# Side-chain replacements in a minibinder against a TfoX C-terminal domain-containing protein

The target was a TfoX C-terminal domain-containing protein from Pseudomonadota, or possibly one domain of it. Its site was mostly helical and mixed hydrophobic and aromatic side chains with charges of both signs.

Target sequence: MTASPPEDPPLRALPNLGPASERMLHAAGICTPAALRALGAVPAFVAVRQVGQQPSLNLLWALEGALSGRDWKAVALHERTALLMQLEDLSTRNFPWVYK

Starting minibinder, 94 residues: MEDEFDNATPEEEGELDIKLLRQAIKVDIGILIGLLRRARRGDEEARESARRVLRYIIMDMIKLELLLERGGKAVTPEELREYMEENYPEFFRQ

This is the structural model for those sequences.
């Protein structure tokens, strides 16, 4: 058994992410890149929202970009409609605003 | 580092939002046109998607309106929600 640290980077070291996004993810119980990858960008964004953080949609683009290796601005230009549809489908129909 | 969303100042974030929203609206209009062509050929899934995309475009245009009135300064999600509820309540159906 080794006490060597895992080679996994912290969340804040992923592309698009930093200390503030890491704090929001930690608040939602998402503490590692492996956990984020297993959950996916849209469910992670919903979890952050559900614990009372108030992320803008920029976090959603950032999370998807971190997982797919793309800059969040490119995600916001090219994937936003697909991501918004996924967000709307996962969220209850009583929340008509996908923007906050 | 300066390009990460966590580190943007309100003024910097607002300018990026204006540029990003303008481009996103253009992309979404292209998507909408394609969906409407499919809907004319009887694709009911495309018709439903077109309704959703149109709503997203309208919401982007409302956010762009608010950002421009604020001189490009970023708005919080709470401010945008309040603006939409006050000025466009029909979108909420509550």
């Amino acid at each position: 058994m080794t006490a060597s640290p895992p080679e996994d980077p912290p969340l804040r070291a992923l592309p698009n992410l930093g200390p503030a996004s890491e704090r929001m993810l930690h608040a939602a119980g998402i503490c590692t890149p492996a956990a984020l990858r297993a959950l996916g960008a849209v469910p992670a964004f919903v979890a952050v929202r559900q614990v009372g953080q108030q992320p803008s949609l920029n976090l959603l683009w950032a999370l998807e970009g971190a997982l797919s290796g793309r800059d969040w601005k490119a995600v916001a230009l090219h994937e936003r409609t697909a991501l918004l549809m996924q967000l709307e489908d996962l969220s209850t129909r009583n929340f008509p605003w996908v923007y906050k | 580092m300066e390009d990460e969303f966590d580190n943007a100042t309100p003024e910097e974030e607002g300018e990026l939002d204006i540029k990003l929203l303008r481009q996103a609206i253009k992309v979404d209009i292209g998507i909408l046109i394609g969906l409407l062509r499919r809907a004319r050929r009887g694709d009911e899934e495309a018709r439903e998607s077109a309704r959703r995309v149109l709503r997203y475009i309208i919401m982007d245009m409302i956010k762009l309106e608010l950002l421009l009135e604020r001189g490009g300064k970023a708005v919080t999600p709470e401010e945008l929600r309040e603006y939409m509820e006050e000025n466009y309540p029909e979108f909420f159906r509550q």

All structures and binding effects described here were computed, not measured. In the starting model, the binder's N-terminal loop lay against target A20, S21 and N58. Helix 1 ran past target K73 to T81, helix 2 faced R80 to D89, and helix 3 and the final loop met the target's C-terminal end. Each round was compared with the working design, the best variant up to that point.

## 1. E to Q at position 78

Replacing E with Q at position 78, in helix 3, had a positive predicted effect. E78 had no steady partner, and Q78 only grazed target Q54. Elsewhere, binder R52 gained packing against target E88. Removing a negative charge may have helped, but the local contacts offered little explanation. Q78 entered the working design.

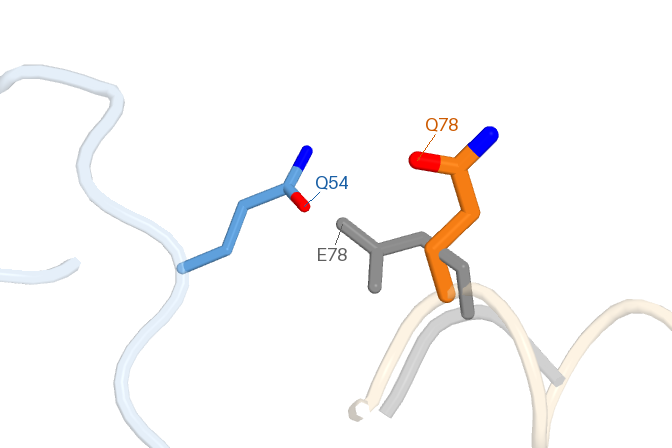
E to Q at position 78 near target Q54, with the old side chain in gray, the new one in orange and target residues in blue. Each close-up shows one of several predicted models, with close polar atoms joined by dashes; only those that persist from model to model count as bonds in the text.

## 2. F to M at position 91

Computed binding was about the same with F to M at position 91, in the final loop. F91 had skimmed target P96 and W97. The more flexible methionine settled against W97, while binder R52 lost its packing with target E88. This exchange brought no net advantage, and F91 stayed.

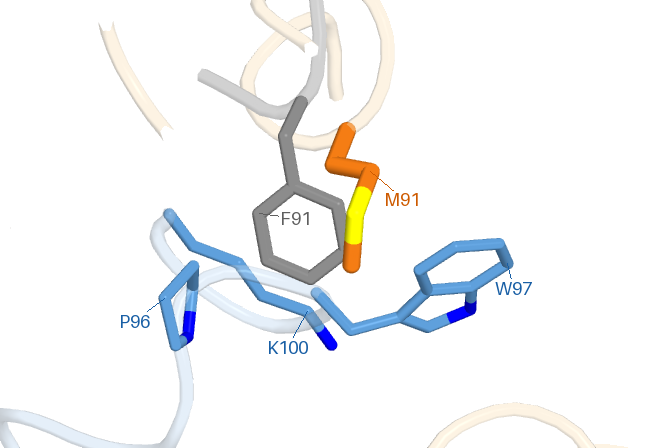
F to M at position 91, with target P96, W97 and K100.

## 3. D to W at position 28

D to W at position 28, in helix 1, was predicted to destabilize the complex severely. D28 had formed a salt bridge with target R80 and a hydrogen bond with T81. The variant could not be placed reliably on the target. A bulky, uncharged indole probably fitted poorly where a small polar group had sat. D28 was retained.

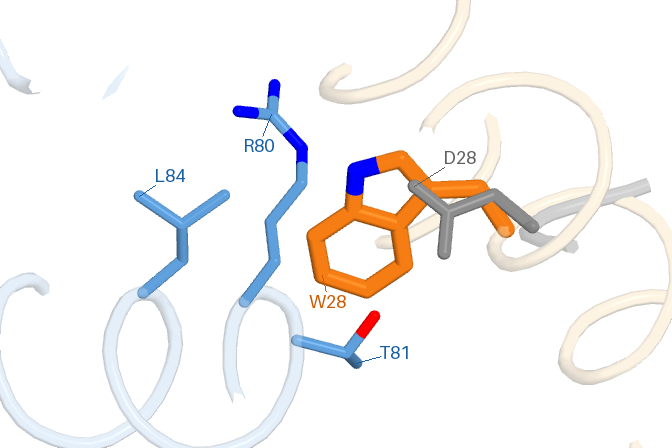
D to W at position 28, laid onto the earlier pose, with target R80, T81 and L84.

## 4. R to E at position 52

With R to E at position 52, in helix 2, computed binding went down sharply. R52 had rested against target M85 and E88 and formed salt bridges with E88 and D89. No dependable pose emerged for the variant. Reversing the charge likely turned attraction to this acidic patch into repulsion. The working design kept R52.

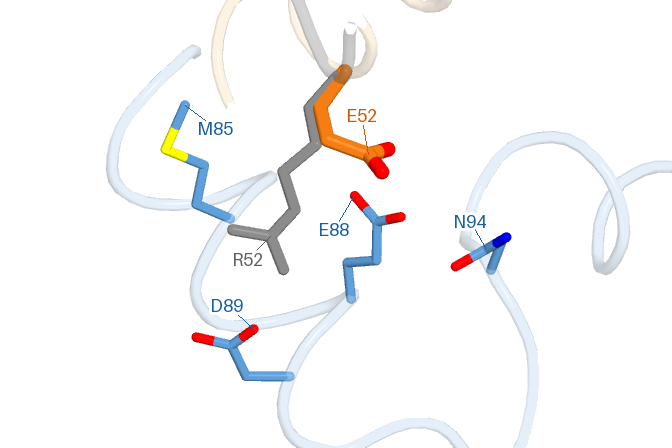
R to E at position 52, laid onto the earlier pose, with target M85, E88 and D89.

## 5. E to Q at position 13

E to Q at position 13, in helix 1, was predicted to stabilize the complex. E13 had only brushed target N58. Q13 lightly touched both N58 and W72, and binder Q23 gained packing against target L77. A neutral amide may suit these uncharged neighbours better than a carboxylate, which is costly to shield from water. Q13 was carried forward.

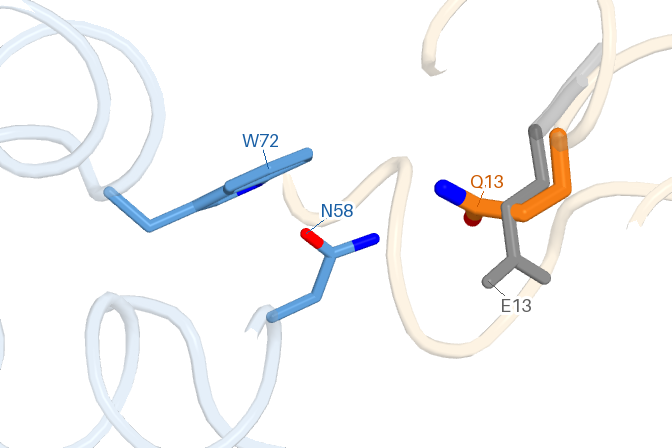
E to Q at position 13, with target N58 and W72.

## 6. P to A at position 77

The predicted effect of P to A at position 77, in helix 3, was negative. Proline had packed against target S56, whereas alanine scarcely reached P55. Binder D6 gained contact with target P19, but that apparently did not make up for losing the proline ring's fit in this pose. P77 remained.

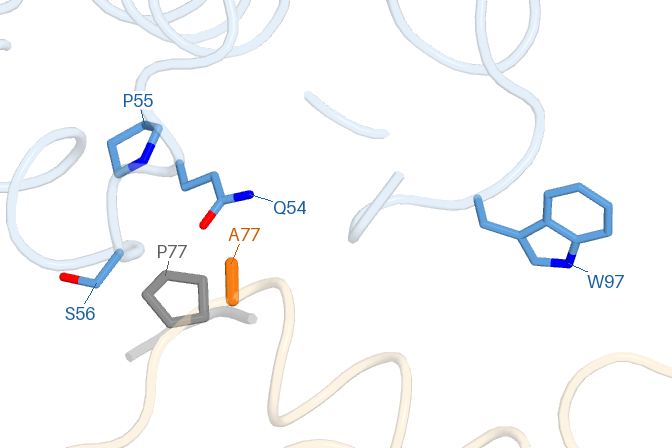
P to A at position 77, with target Q54, P55 and S56.

## 7. Q to E at position 78

Computed binding went down with Q to E at position 78, which restored the starting residue. Either side chain made only glancing contact with target Q54. Elsewhere, binder L20 lost target K73 and binder D28 lost its salt bridge with target R80, while binder Y56 gained packing against target T81. The result agreed with round 1, again without a clear local cause, and Q78 was kept.

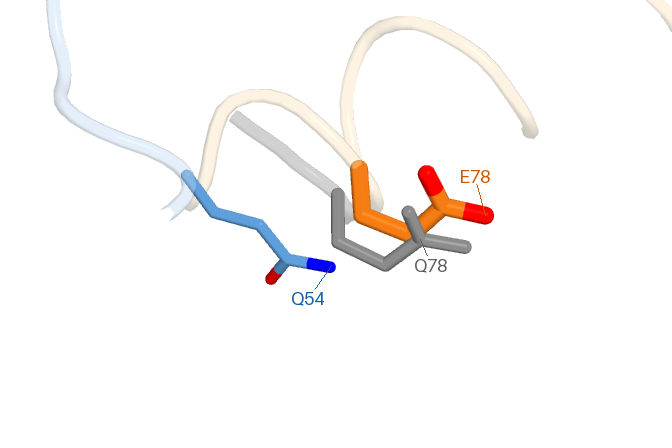
Q to E at position 78, with target Q54.

## 8. L to T at position 20

Computed binding went up after L to T at position 20, in helix 1. Leucine had lain against target W72, K73 and L77. Threonine sat against A76, and the binder shifted. Binder D3 gained packing against target A20 and hydrogen bonds to the backbone of A20 and S21.

Salt bridges from binder E4 to target K73 and from binder D28 to target R80 were lost, as was the contact of binder P77 with target S56. The smaller side chain plausibly allowed a pose that seated the N-terminal loop better. T20 joined the working design.

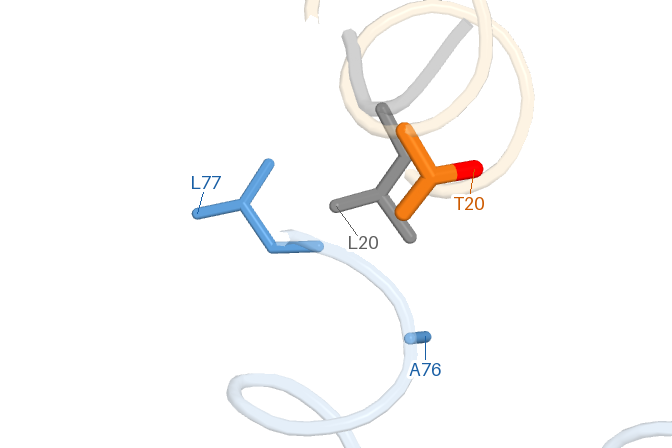
L to T at position 20, with the old binder laid onto the new pose beside target A76 and L77.

## 9. D to E at position 3

D to E at position 3, in the N-terminal loop, had an essentially neutral predicted effect. Both acids hydrogen-bonded to the backbone of target G18, A20 and S21 and to the S21 side chain. The longer glutamate traded packing against S21 for L17, while binder F92 lost target P96. Either carboxylate seemed able to serve here, and D3 stayed.

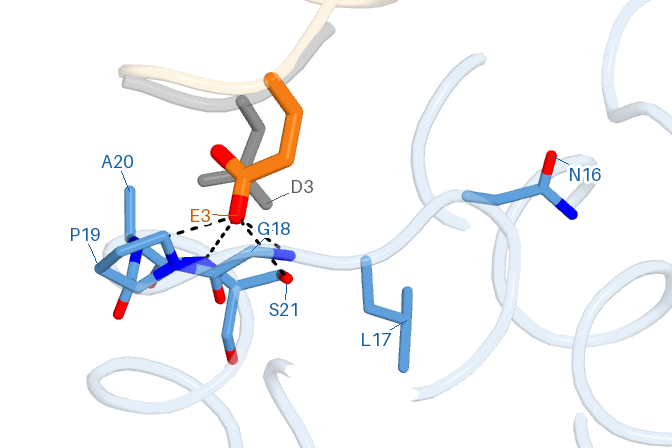
D to E at position 3, with target L17, G18, A20 and S21.

## 10. R to F at position 52 and D to M at position 60

Together, R to F at position 52 and D to M at position 60 had a strongly negative predicted effect. These helix 2 residues had formed salt bridges, R52 with target E88 and D89, and D60 with target R80. They had also hydrogen-bonded to the target's M85 backbone and Y99, respectively.

The variant had no trustworthy pose. Nonpolar side chains cannot supply those charge pairings, which probably mattered, although the share of each replacement was unresolved. Neither was kept.

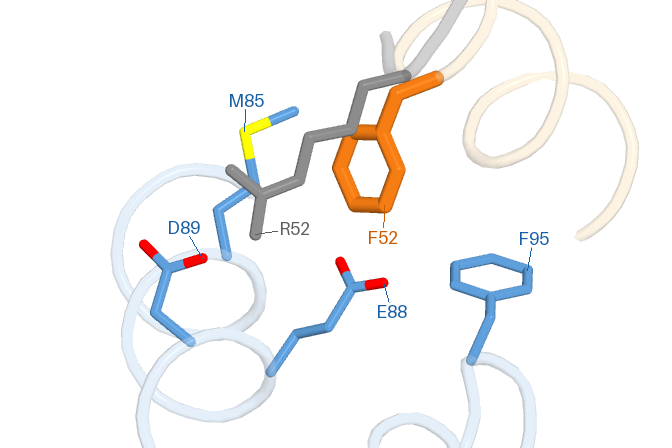
R to F at position 52, laid onto the earlier pose, with target M85, E88, D89 and F95.

## 11. F to E at position 5 and Q to E at position 13

Combining F to E at position 5 with Q to E at position 13 was predicted to destabilize the complex greatly. In the N-terminal loop, F5 had nestled among target S21, N58, L59, A62 and W72. Its backbone and binder Q13 had both hydrogen-bonded to target N58.

The variant's placement was uncertain. A charge in the ring's partly hydrophobic pocket was a plausible cause, but E13 had also been the poorer option in round 5, so both may have contributed. F5 and Q13 remained.

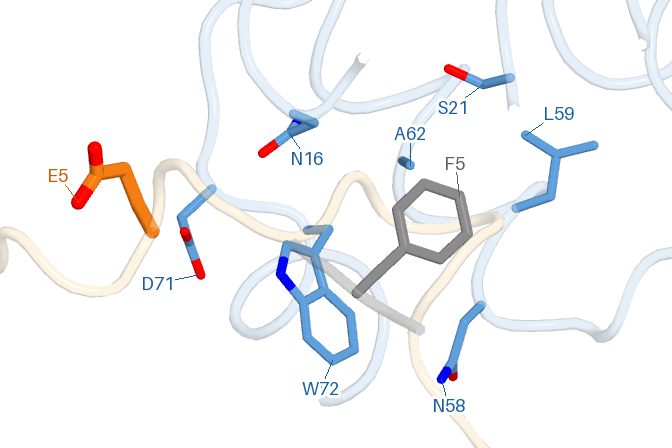
F to E at position 5, laid onto the earlier pose, with target S21, N58, L59, A62 and W72.

## 12. D to E at position 28

D to E at position 28 sent computed binding steeply down. In this working design, D28 had packed against target T81 and hydrogen-bonded to it. No reliable arrangement was found with glutamate, despite its identical charge. Taken with the tryptophan result, this suggested a tight limit on side-chain size or reach. D28 was kept.

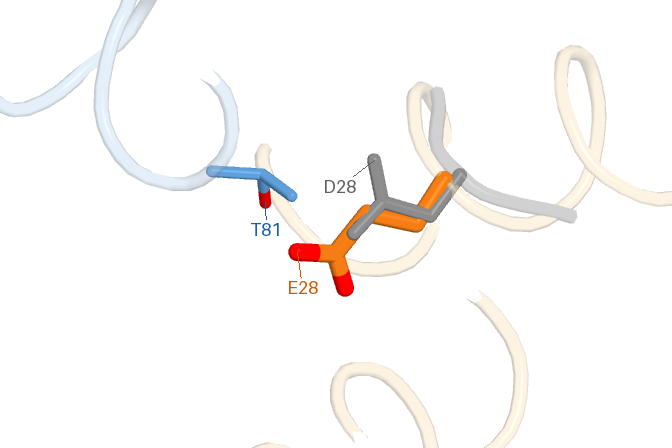
D to E at position 28, laid onto the earlier pose, with target T81.

## 13. V to A at position 53 and K to I at position 63

A large negative predicted effect followed V to A at position 53 with K to I at position 63, both in helix 2. V53 had contacted target M85, and K63 had lain against target Y99, close to the like charge of R80.

The variant lacked a credible pose. Any relief of repulsion was apparently outweighed, perhaps by lost packing, but the replacements were not tested separately. Both were dropped.

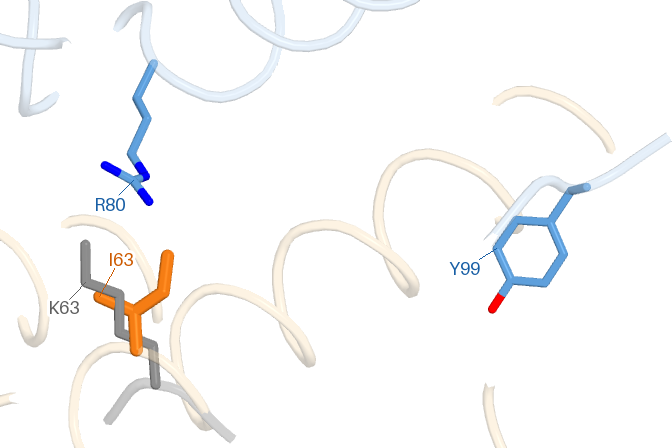
K to I at position 63, with target R80 and Y99.

## 14. D to E at position 3 and A to L at position 8

D to E at position 3 and A to L at position 8, both in the N-terminal loop, were jointly predicted to stabilize the complex. E3 preserved the hydrogen bonds to target G18, A20 and S21. A8 had lacked a steady partner, whereas L8 packed against target W72. Binder E4 also gained packing with that tryptophan and a salt bridge with target K73.

Because E3 alone had been neutral on the same working design, the gain likely came from leucine covering the indole, possibly in cooperation with E3. Both replacements were carried forward.

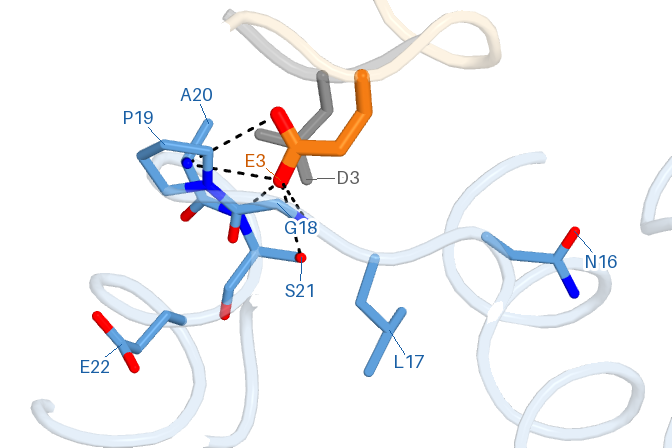
D to E at position 3, with target N16 through E22.

## 15. T to L at position 20

Computed binding went far down with T to L at position 20. Threonine had rested against target A76 and L77. Leucine met W72 and K73 instead, and the pose shifted. Binder D28 regained its salt bridge with target R80 and binder M59 reached target W97, but binder E3 lost target L17 and its hydrogen bonds to the G18 and A20 backbone.

As in round 8, the larger residue seemed to hinder seating of the N-terminal loop. T20 stayed.

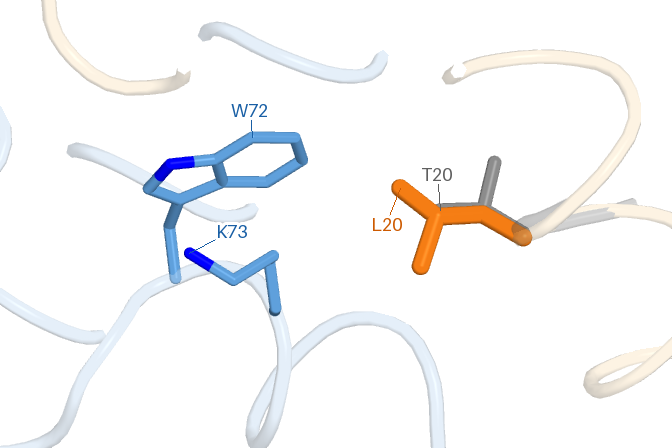
T to L at position 20, with the old binder laid onto the new pose beside target W72 and K73.

## 16. M to Y at position 59

M to Y at position 59, in helix 2, left computed binding roughly level. Methionine had contacted target F95 and Y99, while tyrosine lay against P96 and W97. Binder Y56 gained target F95 and W97, but binder R55 lost its salt bridge with target E88. The changes appeared to cancel, and M59 was retained.

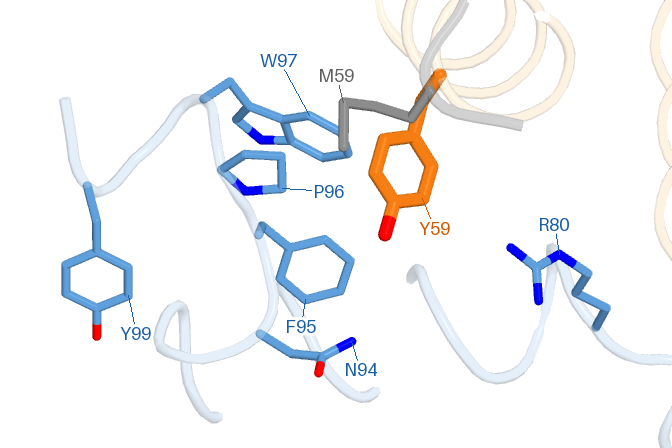
M to Y at position 59, with target F95, P96, W97 and Y99.

## 17. P to A at position 77

On this working design, P to A at position 77 had little predicted effect. Proline now lay against target K100, and alanine only grazed Y99. The contact with target S56 that alanine had forfeited in round 6 was already gone, so proline's value probably depended on the pose. P77 was left in place.

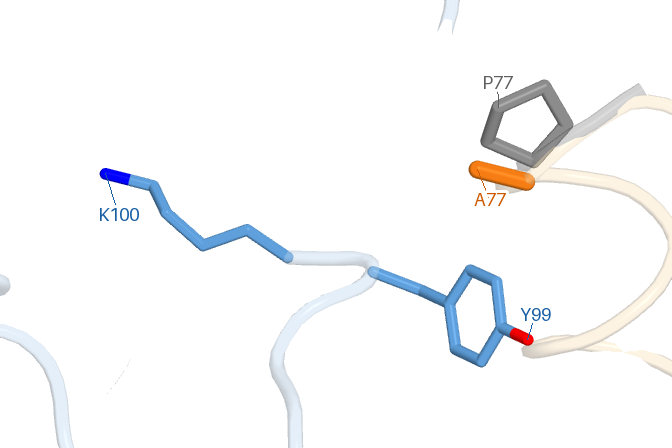
P to A at position 77, with target Y99 and K100.

## 18. L to M at position 16

L to M at position 16, in helix 1, was predicted to leave the complex about as stable as before. Both side chains packed against target W72 and K73, and binder Y56 gained contact with target F95. These similarly sized hydrophobic residues appeared interchangeable, and L16 stayed.

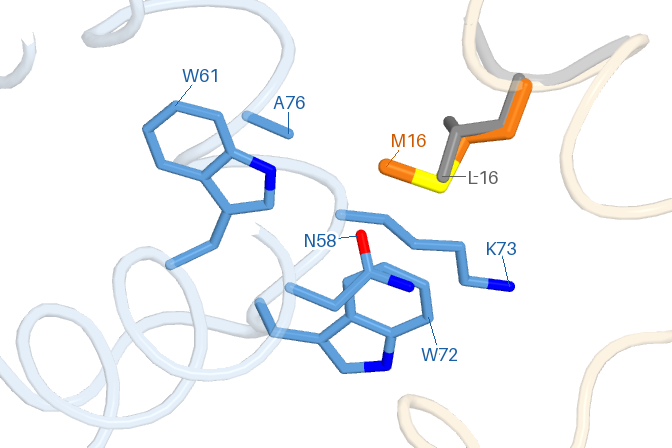
L to M at position 16, with target W72 and K73.

## The final design and what the predictions favored

The best design overall came from round 14. It differed from the start by E3, L8, Q13, T20 and Q78, with far better computed binding and a confidently modelled interface.

Final sequence: MEEEFDNLTPEEQGELDIKTLRQAIKVDIGILIGLLRRARRGDEEARESARRVLRYIIMDMIKLELLLERGGKAVTPQELREYMEENYPEFFRQ

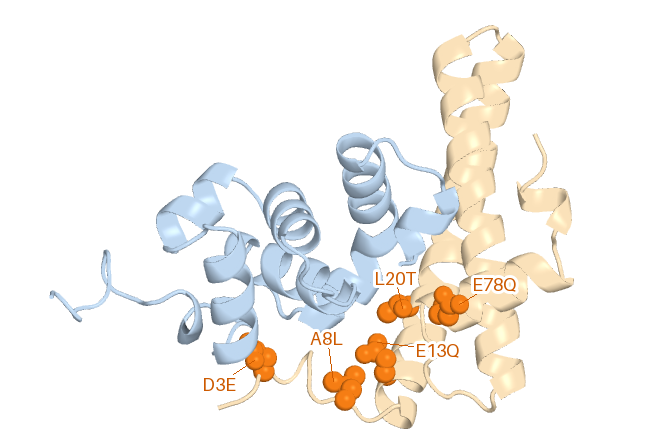
The final complex, with the target in pale blue, the binder in pale orange and side chains that differ from the start as orange spheres.

In the binder's N-terminal loop, the predictions favored either acid at position 3, facing the backbone of target G18, A20 and S21. They also favored hydrophobic cover for target W72 from binder F5, L8 and a leucine or methionine at position 16. Helix 1 did best with neutral Q13 beside target N58, small T20 against target A76 and L77, and short, polar D28 at target T81.

On helix 2, the favored pattern was complementary charge: binder R52 against target E88 and D89, and binder D60 against target R80. Binder V53, Y56 and M59 supplied the surrounding packing. Glutamine was preferred to glutamate at position 78, while positions 59 and 91, and 77 in the final pose, tolerated the alternatives tried.

The predictions argued against enlarging positions 20 or 28 and against reversing the charge at 52. They also disfavored the paired replacements that made 52 and 60 nonpolar, made 5 and 13 acidic, or put alanine at 53 with isoleucine at 63.